The starting design was a helical minibinder that laid its second and third helices against a TusA family sulfurtransferase from Motilimonas. The structures and binding effects described here, however plausible, were computed rather than measured.

Target sequence: MTHLDCQGMQCPMPLIKMRQWLAQAVSPAQLTLVLDDPGSKQDIPRYLNKHHIPYEIGETSANKLTLVISSQSVNQCL

Starting design: SLEELLREMRRQYREGLRRLERLKRKAKSEEKRRRVDRKIKSFMRTNMKSMMKIRRMAESGEASEAEILRKYREFQEIISLFIEIVSDIVN

Predicted complex (target, then binder):
Amino acid sequence: MTHLDCQGMQCPMPLIKMRQWLAQAVSPAQLTLVLDDPGSKQDIPRYLNKHHIPYEIGETSANKLTLVISSQSVNQCL
Amino acid sequence: SLEELLREMRRQYREGLRRLERLKRKAKSEEKRRRVDRKIKSFMRTNMKSMMKIRRMAESGEASEAEILRKYREFQEIISLFIEIVSDIVN
């Protein structure tokens, strides 16, 4: 399981790093992605939904959003 | 060459900015226009940082050609993602 802490990282860099992981991940694999940037917290779930990438919401606080994102079977998340 | 690369990056940046400004005109509410303005400002700052980074990498001689190309591809991806994000706001 890959853990990517993007706290302190501004949009769009967390989305870039997530996309880079998705492009090279081999199923089954999961990414735990941690965000605190307001733009990224809005943009990343919207991106995942739009591209039909499965994810679950993990730990959440006022400033922190954790997502657990599943790799696709053939790395076609581009 | 570095000059050719920076010239191409500037062209792509300007085209990306024009596309974002066109998308902004499609925003029908003041709230959406303000959201798009914030994204355009972020786009400008992020891409300027990327171009400055590539210039520094090339001029210092500390980065390989492969590392510079990887940063160039990242710069292109940043432009594409901002266009997608703003398109979603206005559509």

On the binder's third helix, Ile78, Leu81 and Phe82 covered a hydrophobic patch formed by the target's Pro12, Leu15 and Ile16. Salt bridges surrounded it, joining binder Glu77 to target Arg19, binder Glu84 and Asp88 to target Lys50, and binder Lys39 to target Asp43. The binder's Arg35 lay near the target's Arg46.

The first trial combined K41R, N47H and E77L, after which the predicted complex was less stable. Binder positions 41 and 47 had no lasting target contact before or after. Leu77 still lay against the target's Arg19 but gave up the glutamate's salt bridge and its contact with Ile16. The loss could not be assigned to any one mutation.

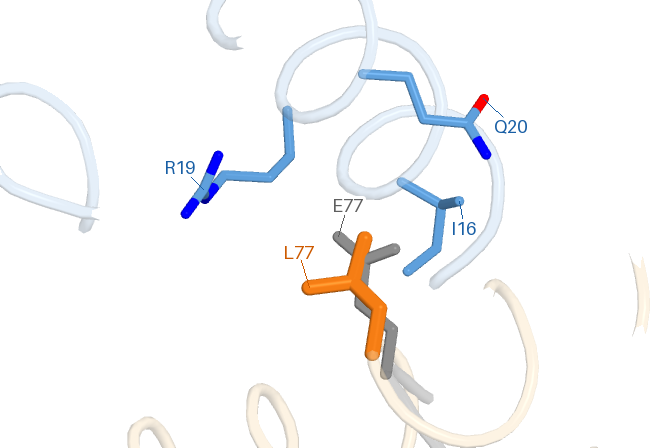
Close-up of E77L with target Ile16, Arg19 and Gln20, showing the old side chain in gray, the new one in orange and target residues in blue. Each close-up shows one of several predicted models, with close polar atoms joined by dashes; the discussion ignores those that don't recur across predictions.

As a result of K39R, S42V and D88E, much predicted affinity was lost, and the binder could not be placed reliably. Its Lys39 and Asp88 had formed salt bridges with the target's Asp43 and Lys50, while its Ser42 had grazed Cys11. Both charges were conserved, so side-chain length or shape may have mattered.

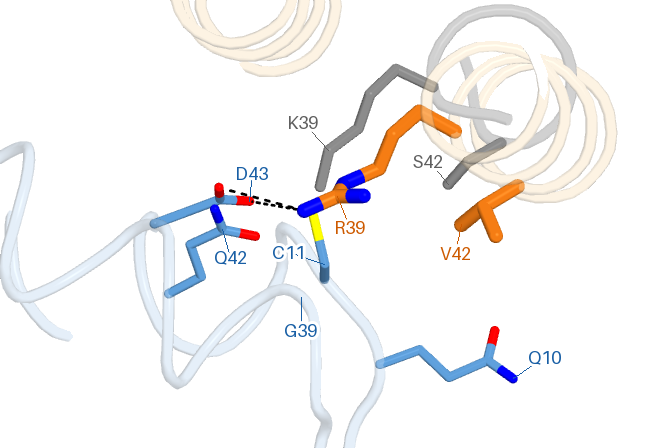
Close-up of K39R and S42V with target Gln10, Cys11, Gly39, Gln42 and Asp43.

The next trial brought K39M, E74L and D88E, and modelled binding deteriorated sharply, again with no dependable pose. Methionine could not supply the charge that had paired with the target's Asp43. Binder Glu74 had only skirted target Met13, Ile16 and Gln20, so the changes at the salt bridges seemed likelier causes.

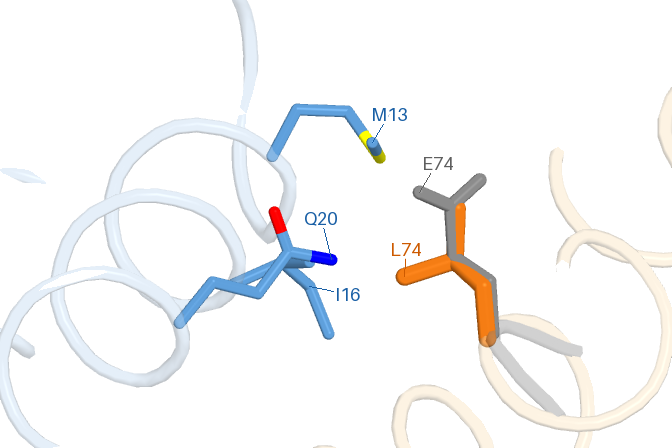
Close-up of E74L, with the variant laid onto the earlier design's pose, beside target Met13, Ile16 and Gln20.

Following S42D alone, the computed complex was about equally stable. The aspartate lost the serine's faint contact with the target's Cys11, while the binder's Arg45 gained a hydrogen bond to target Gln10. The starting design remained the working design.

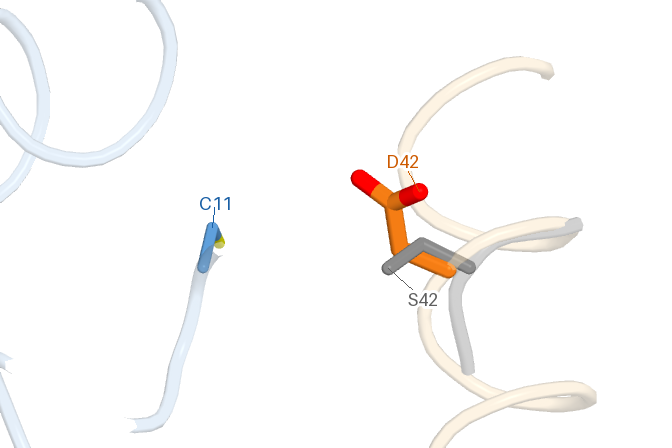
Close-up of S42D with target Cys11.

With L81V, predicted affinity was neither gained nor lost to any clear degree. The shorter valine still reached the target's Leu15, Ile16 and Arg19. Binder Ile78 and Ile85 picked up contacts with target Met13 and Leu15, respectively, perhaps compensating for the lost bulk.

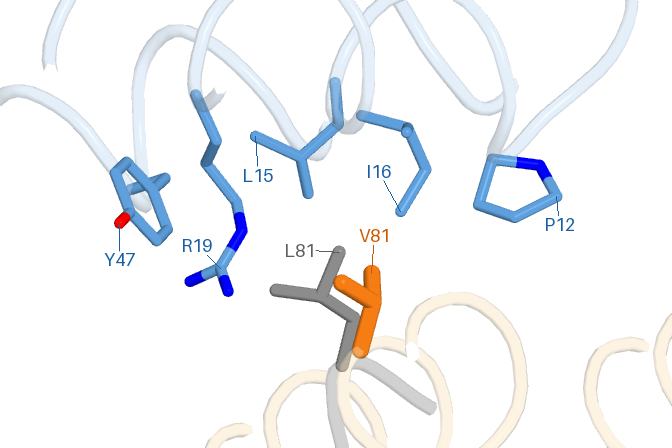
Close-up of L81V with target Pro12, Leu15, Ile16, Arg19 and Tyr47.

For E74W, E77W and D88E, expected binding deteriorated greatly, and no trustworthy pose emerged. The tryptophans may have crowded the target helix around Ile16, and Trp77 could not keep the salt bridge to target Arg19. However, every trial containing D88E had fared this way, making the longer acid near target Lys50 a suspect, though it was never tested alone.

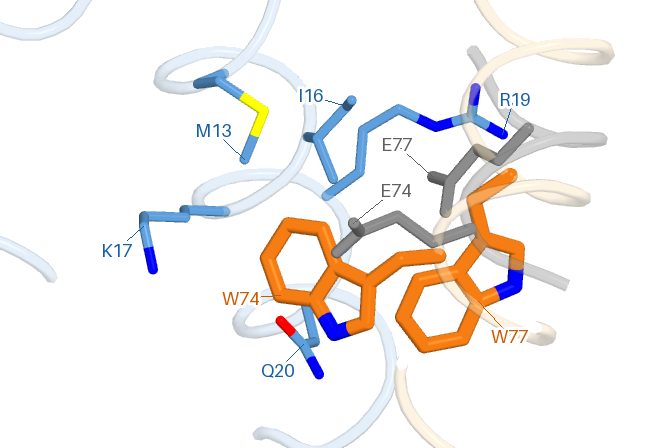
Close-up of E74W and E77W with target Met13, Ile16, Lys17, Arg19 and Gln20.

Following E31R, S42D and F82M, the predicted complex was far more stable, and this became the working design. The binder's Phe82 had touched only target Pro12, whereas the flexible Met82 also reached Cys11. Binder Asp42 brushed Cys11 as the serine had, and position 31 stayed clear of the target. Elsewhere, the binder's Arg45 hydrogen-bonded to Gln10, its Thr46 met Pro12 and its Ile78 met Met13, although its Glu84 left Tyr47. Since S42D alone had been neutral, a better fit of methionine against this target loop was a plausible but unproven explanation.

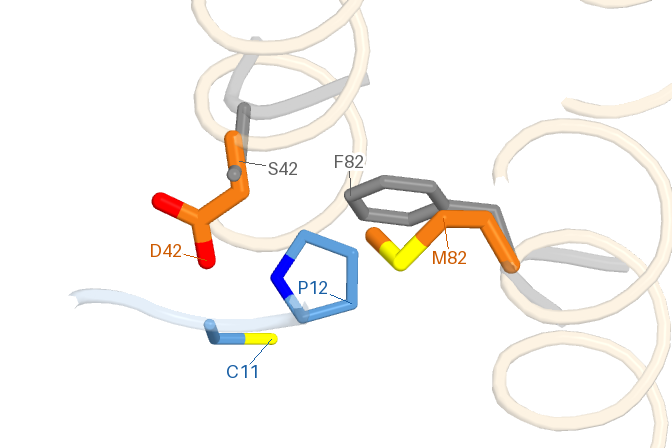
Close-up of F82M and S42D with target Cys11 and Pro12.

As a result of I89L, computed affinity hardly moved. Both isomers made only glancing contact with the target's Arg46, so the exchange near the end of the binder's third helix had little to act on.

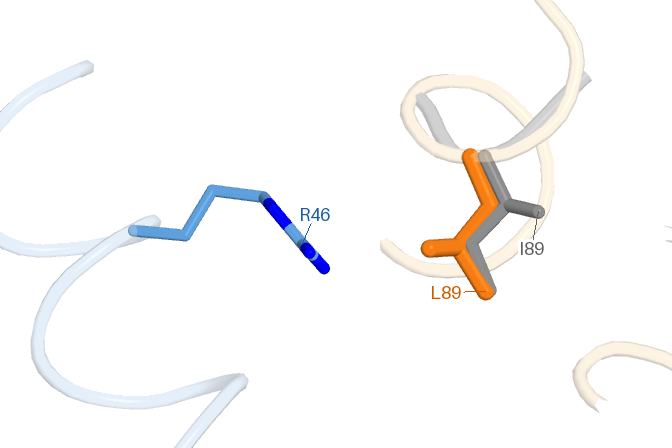
Close-up of I89L with target Arg46.

With Q12E, E77Q and L81V, modelled binding persisted essentially unchanged. Binder position 12 lay outside the interface. Gln77 traded the salt bridge with target Arg19 for a hydrogen bond to Gln20, and Val81 shifted from the target's Arg19 and Tyr47 toward Pro12. The binder's Glu84 switched from Lys50 to Arg19, its Glu74 released Ile16 and Gln20, and its Thr46 bonded to the Cys11 backbone. These exchanges apparently balanced out.

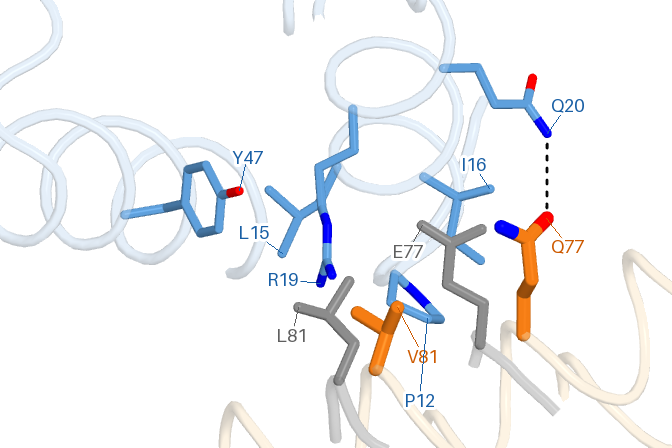
Close-up of L81V and E77Q with target Pro12, Leu15, Ile16, Arg19, Gln20 and Tyr47.

Following R45H, M82S and E84D, the complex was predicted to be far less stable. The binder's Arg45 had hydrogen-bonded to target Gln10 and the Cys11 backbone, but histidine scarcely reached Gln10. Ser82 kept only a trace of the methionine's contact with that loop, and Asp84 lost the glutamate's links to target Lys50 and His51. Each replacement was shorter, so insufficient reach was a likely common cause.

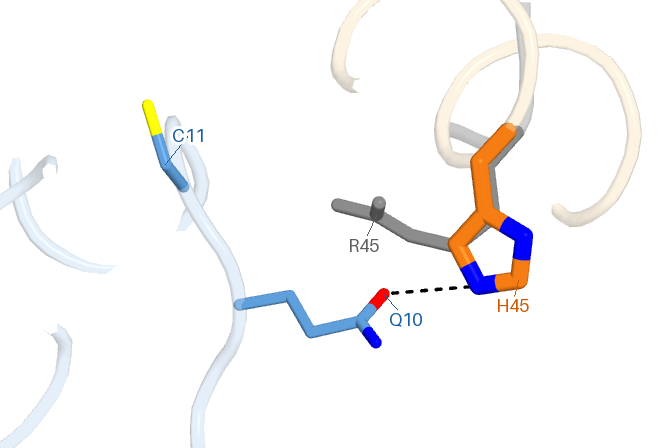
Close-up of R45H with target Gln10 and Cys11.

As a result of E74D, I78L and E84Q, predicted affinity fell steeply, and the binder's placement became uncertain. Its Glu74 had by then been touching target Ile16 and bonding to Gln20, while its Ile78 had nestled among Pro12, Met13 and Ile16. A shorter acid, different branching or the loss of Glu84's charge opposite target Lys50 could each have contributed.

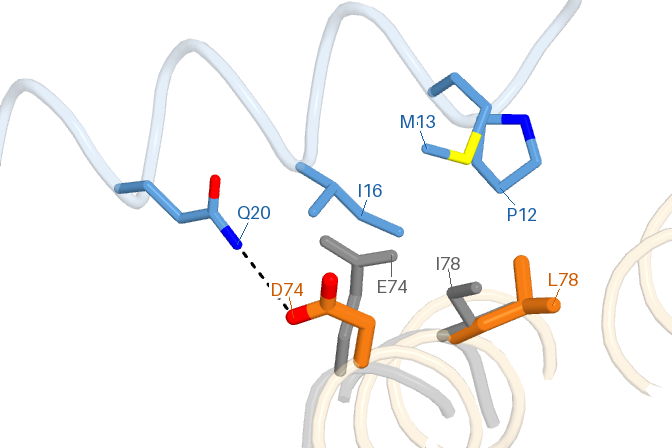
Close-up of I78L and E74D with target Pro12, Met13, Ile16 and Gln20.

In the trial of R35E, E74Q and E77Q, computed binding deteriorated. Glu35 turned a like-charge encounter with the target's Arg46 into a salt bridge. However, Gln74 exchanged target Ile16 and Gln20 for Met13, and Gln77 lost Arg19 and only skimmed Ile16 and Gln20. Looser contact along that target helix seemingly outweighed the new charge pair.

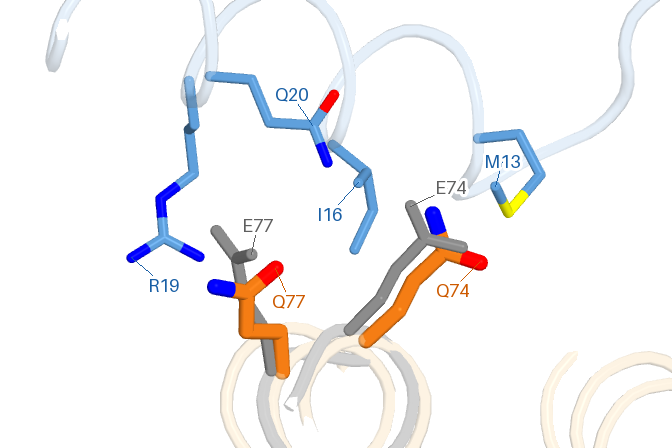
Close-up of E74Q and E77Q with target Met13, Ile16, Arg19 and Gln20.

Following K49E, the modelled complex was about as stable as before. The binder's lysine had only brushed target Gln10, and the glutamate made no persistent contact, consistent with a peripheral position that tolerated either charge.

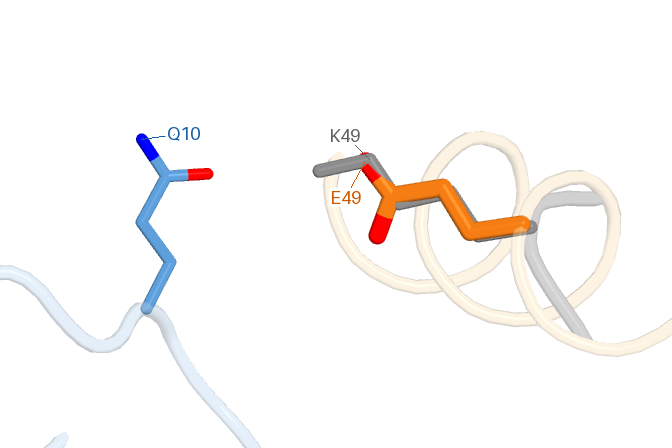
Close-up of K49E with target Gln10.

As a result of E77L alone, predicted affinity was gained, and the mutation joined the working design. Leucine gave up the salt bridge but stayed against the target's Ile16 and Arg19, and binder Glu84 regained target Tyr47. A nonpolar side chain probably suited Ile16 and the arginine's hydrocarbon stem. In the first trial, the same mutation had different companions and a different background, and it had missed Ile16.

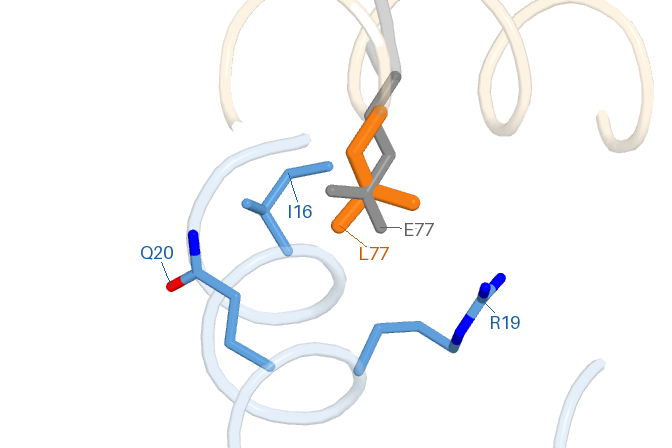
Close-up of E77L with target Ile16, Arg19 and Gln20.

With L81V on this working design, expected binding deteriorated sharply. Valine kept the target's Leu15 and Ile16 but lost Arg19. Binder Arg45 lost its bond to the Cys11 backbone and binder Glu74 left Ile16 and Gln20, despite gains that included a salt bridge from binder Glu84 to Arg19. Similar shifts had been tolerated alongside Gln77, so the contacts did not fully explain the drop. Valine may have been acceptable only while position 77 was polar.

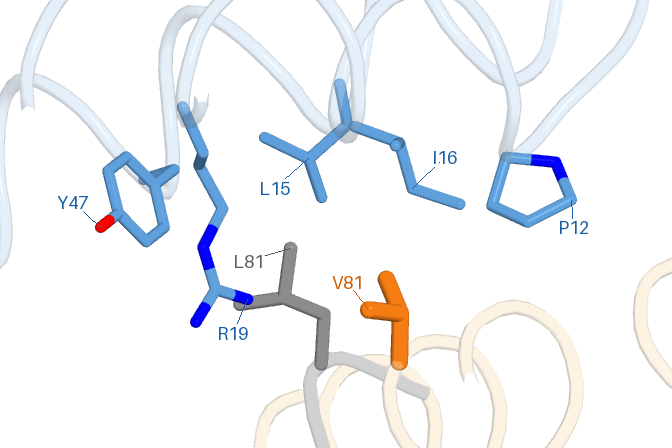
Close-up of L81V with target Pro12, Leu15, Ile16, Arg19 and Tyr47.

Following R35Y, T46A and I89V, the predicted complex was more stable, and all three were kept. Tyr35 removed the positive charge near the target's Arg46 and lay against Asp43, hydrogen-bonding to it. Binder Ala46 kept target Pro12 but lost Met13, Val89 gained contact with target Arg46, and binder Glu84 again left Tyr47. Relieved repulsion and the new contacts probably helped, though no mutation was isolated.

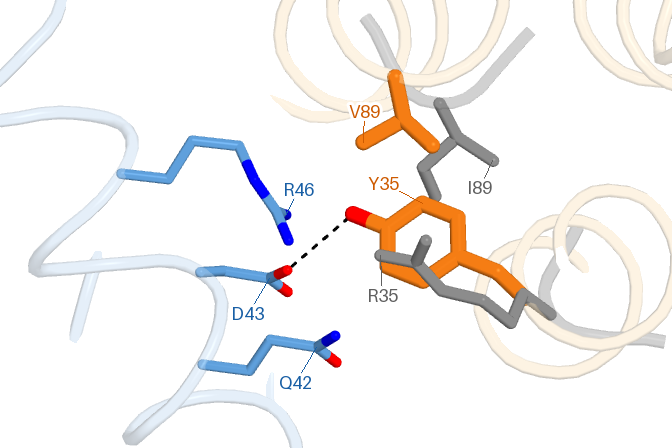
Close-up of R35Y and I89V with target Gln42, Asp43 and Arg46.

This design was the best overall, carrying E31R, R35Y, S42D, T46A, E77L, F82M and I89V. It had a confidently modelled interface and was predicted to bind far better than the starting design.

Final design: SLEELLREMRRQYREGLRRLERLKRKAKSERKRRYVDRKIKDFMRANMKSMMKIRRMAESGEASEAEILRKYREFQLIISLMIEIVSDVVN

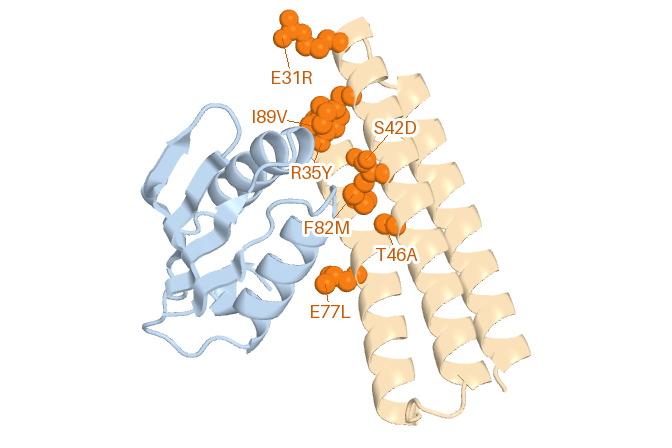
The whole final complex, with the target in pale blue, the binder in pale orange and side chains that differ from the start as orange spheres.

The predictions favored a hydrophobic center on the binder's third helix, with Leu77, Ile78, Leu81, Met82 and Ile85 covering the target's Pro12, Met13, Leu15, Ile16 and the stem of Arg19. Around it, they favored polar binder residues of suitable reach: Arg45 for the Gln10 and Cys11 loop, Lys39 and Tyr35 for Asp43, Glu84 for Lys50 and His51, and Asp88 for Lys50. Binder positions 49 and 89 tolerated the substitutions tried.

The clearest thing to avoid was shrinking Leu81 once Leu77 was present. On evidence from combined mutations only, the predictions also disfavored lengthening Asp88, replacing Lys39 or Glu74, altering Ile78, and putting short side chains at binder positions 45, 82 and 84.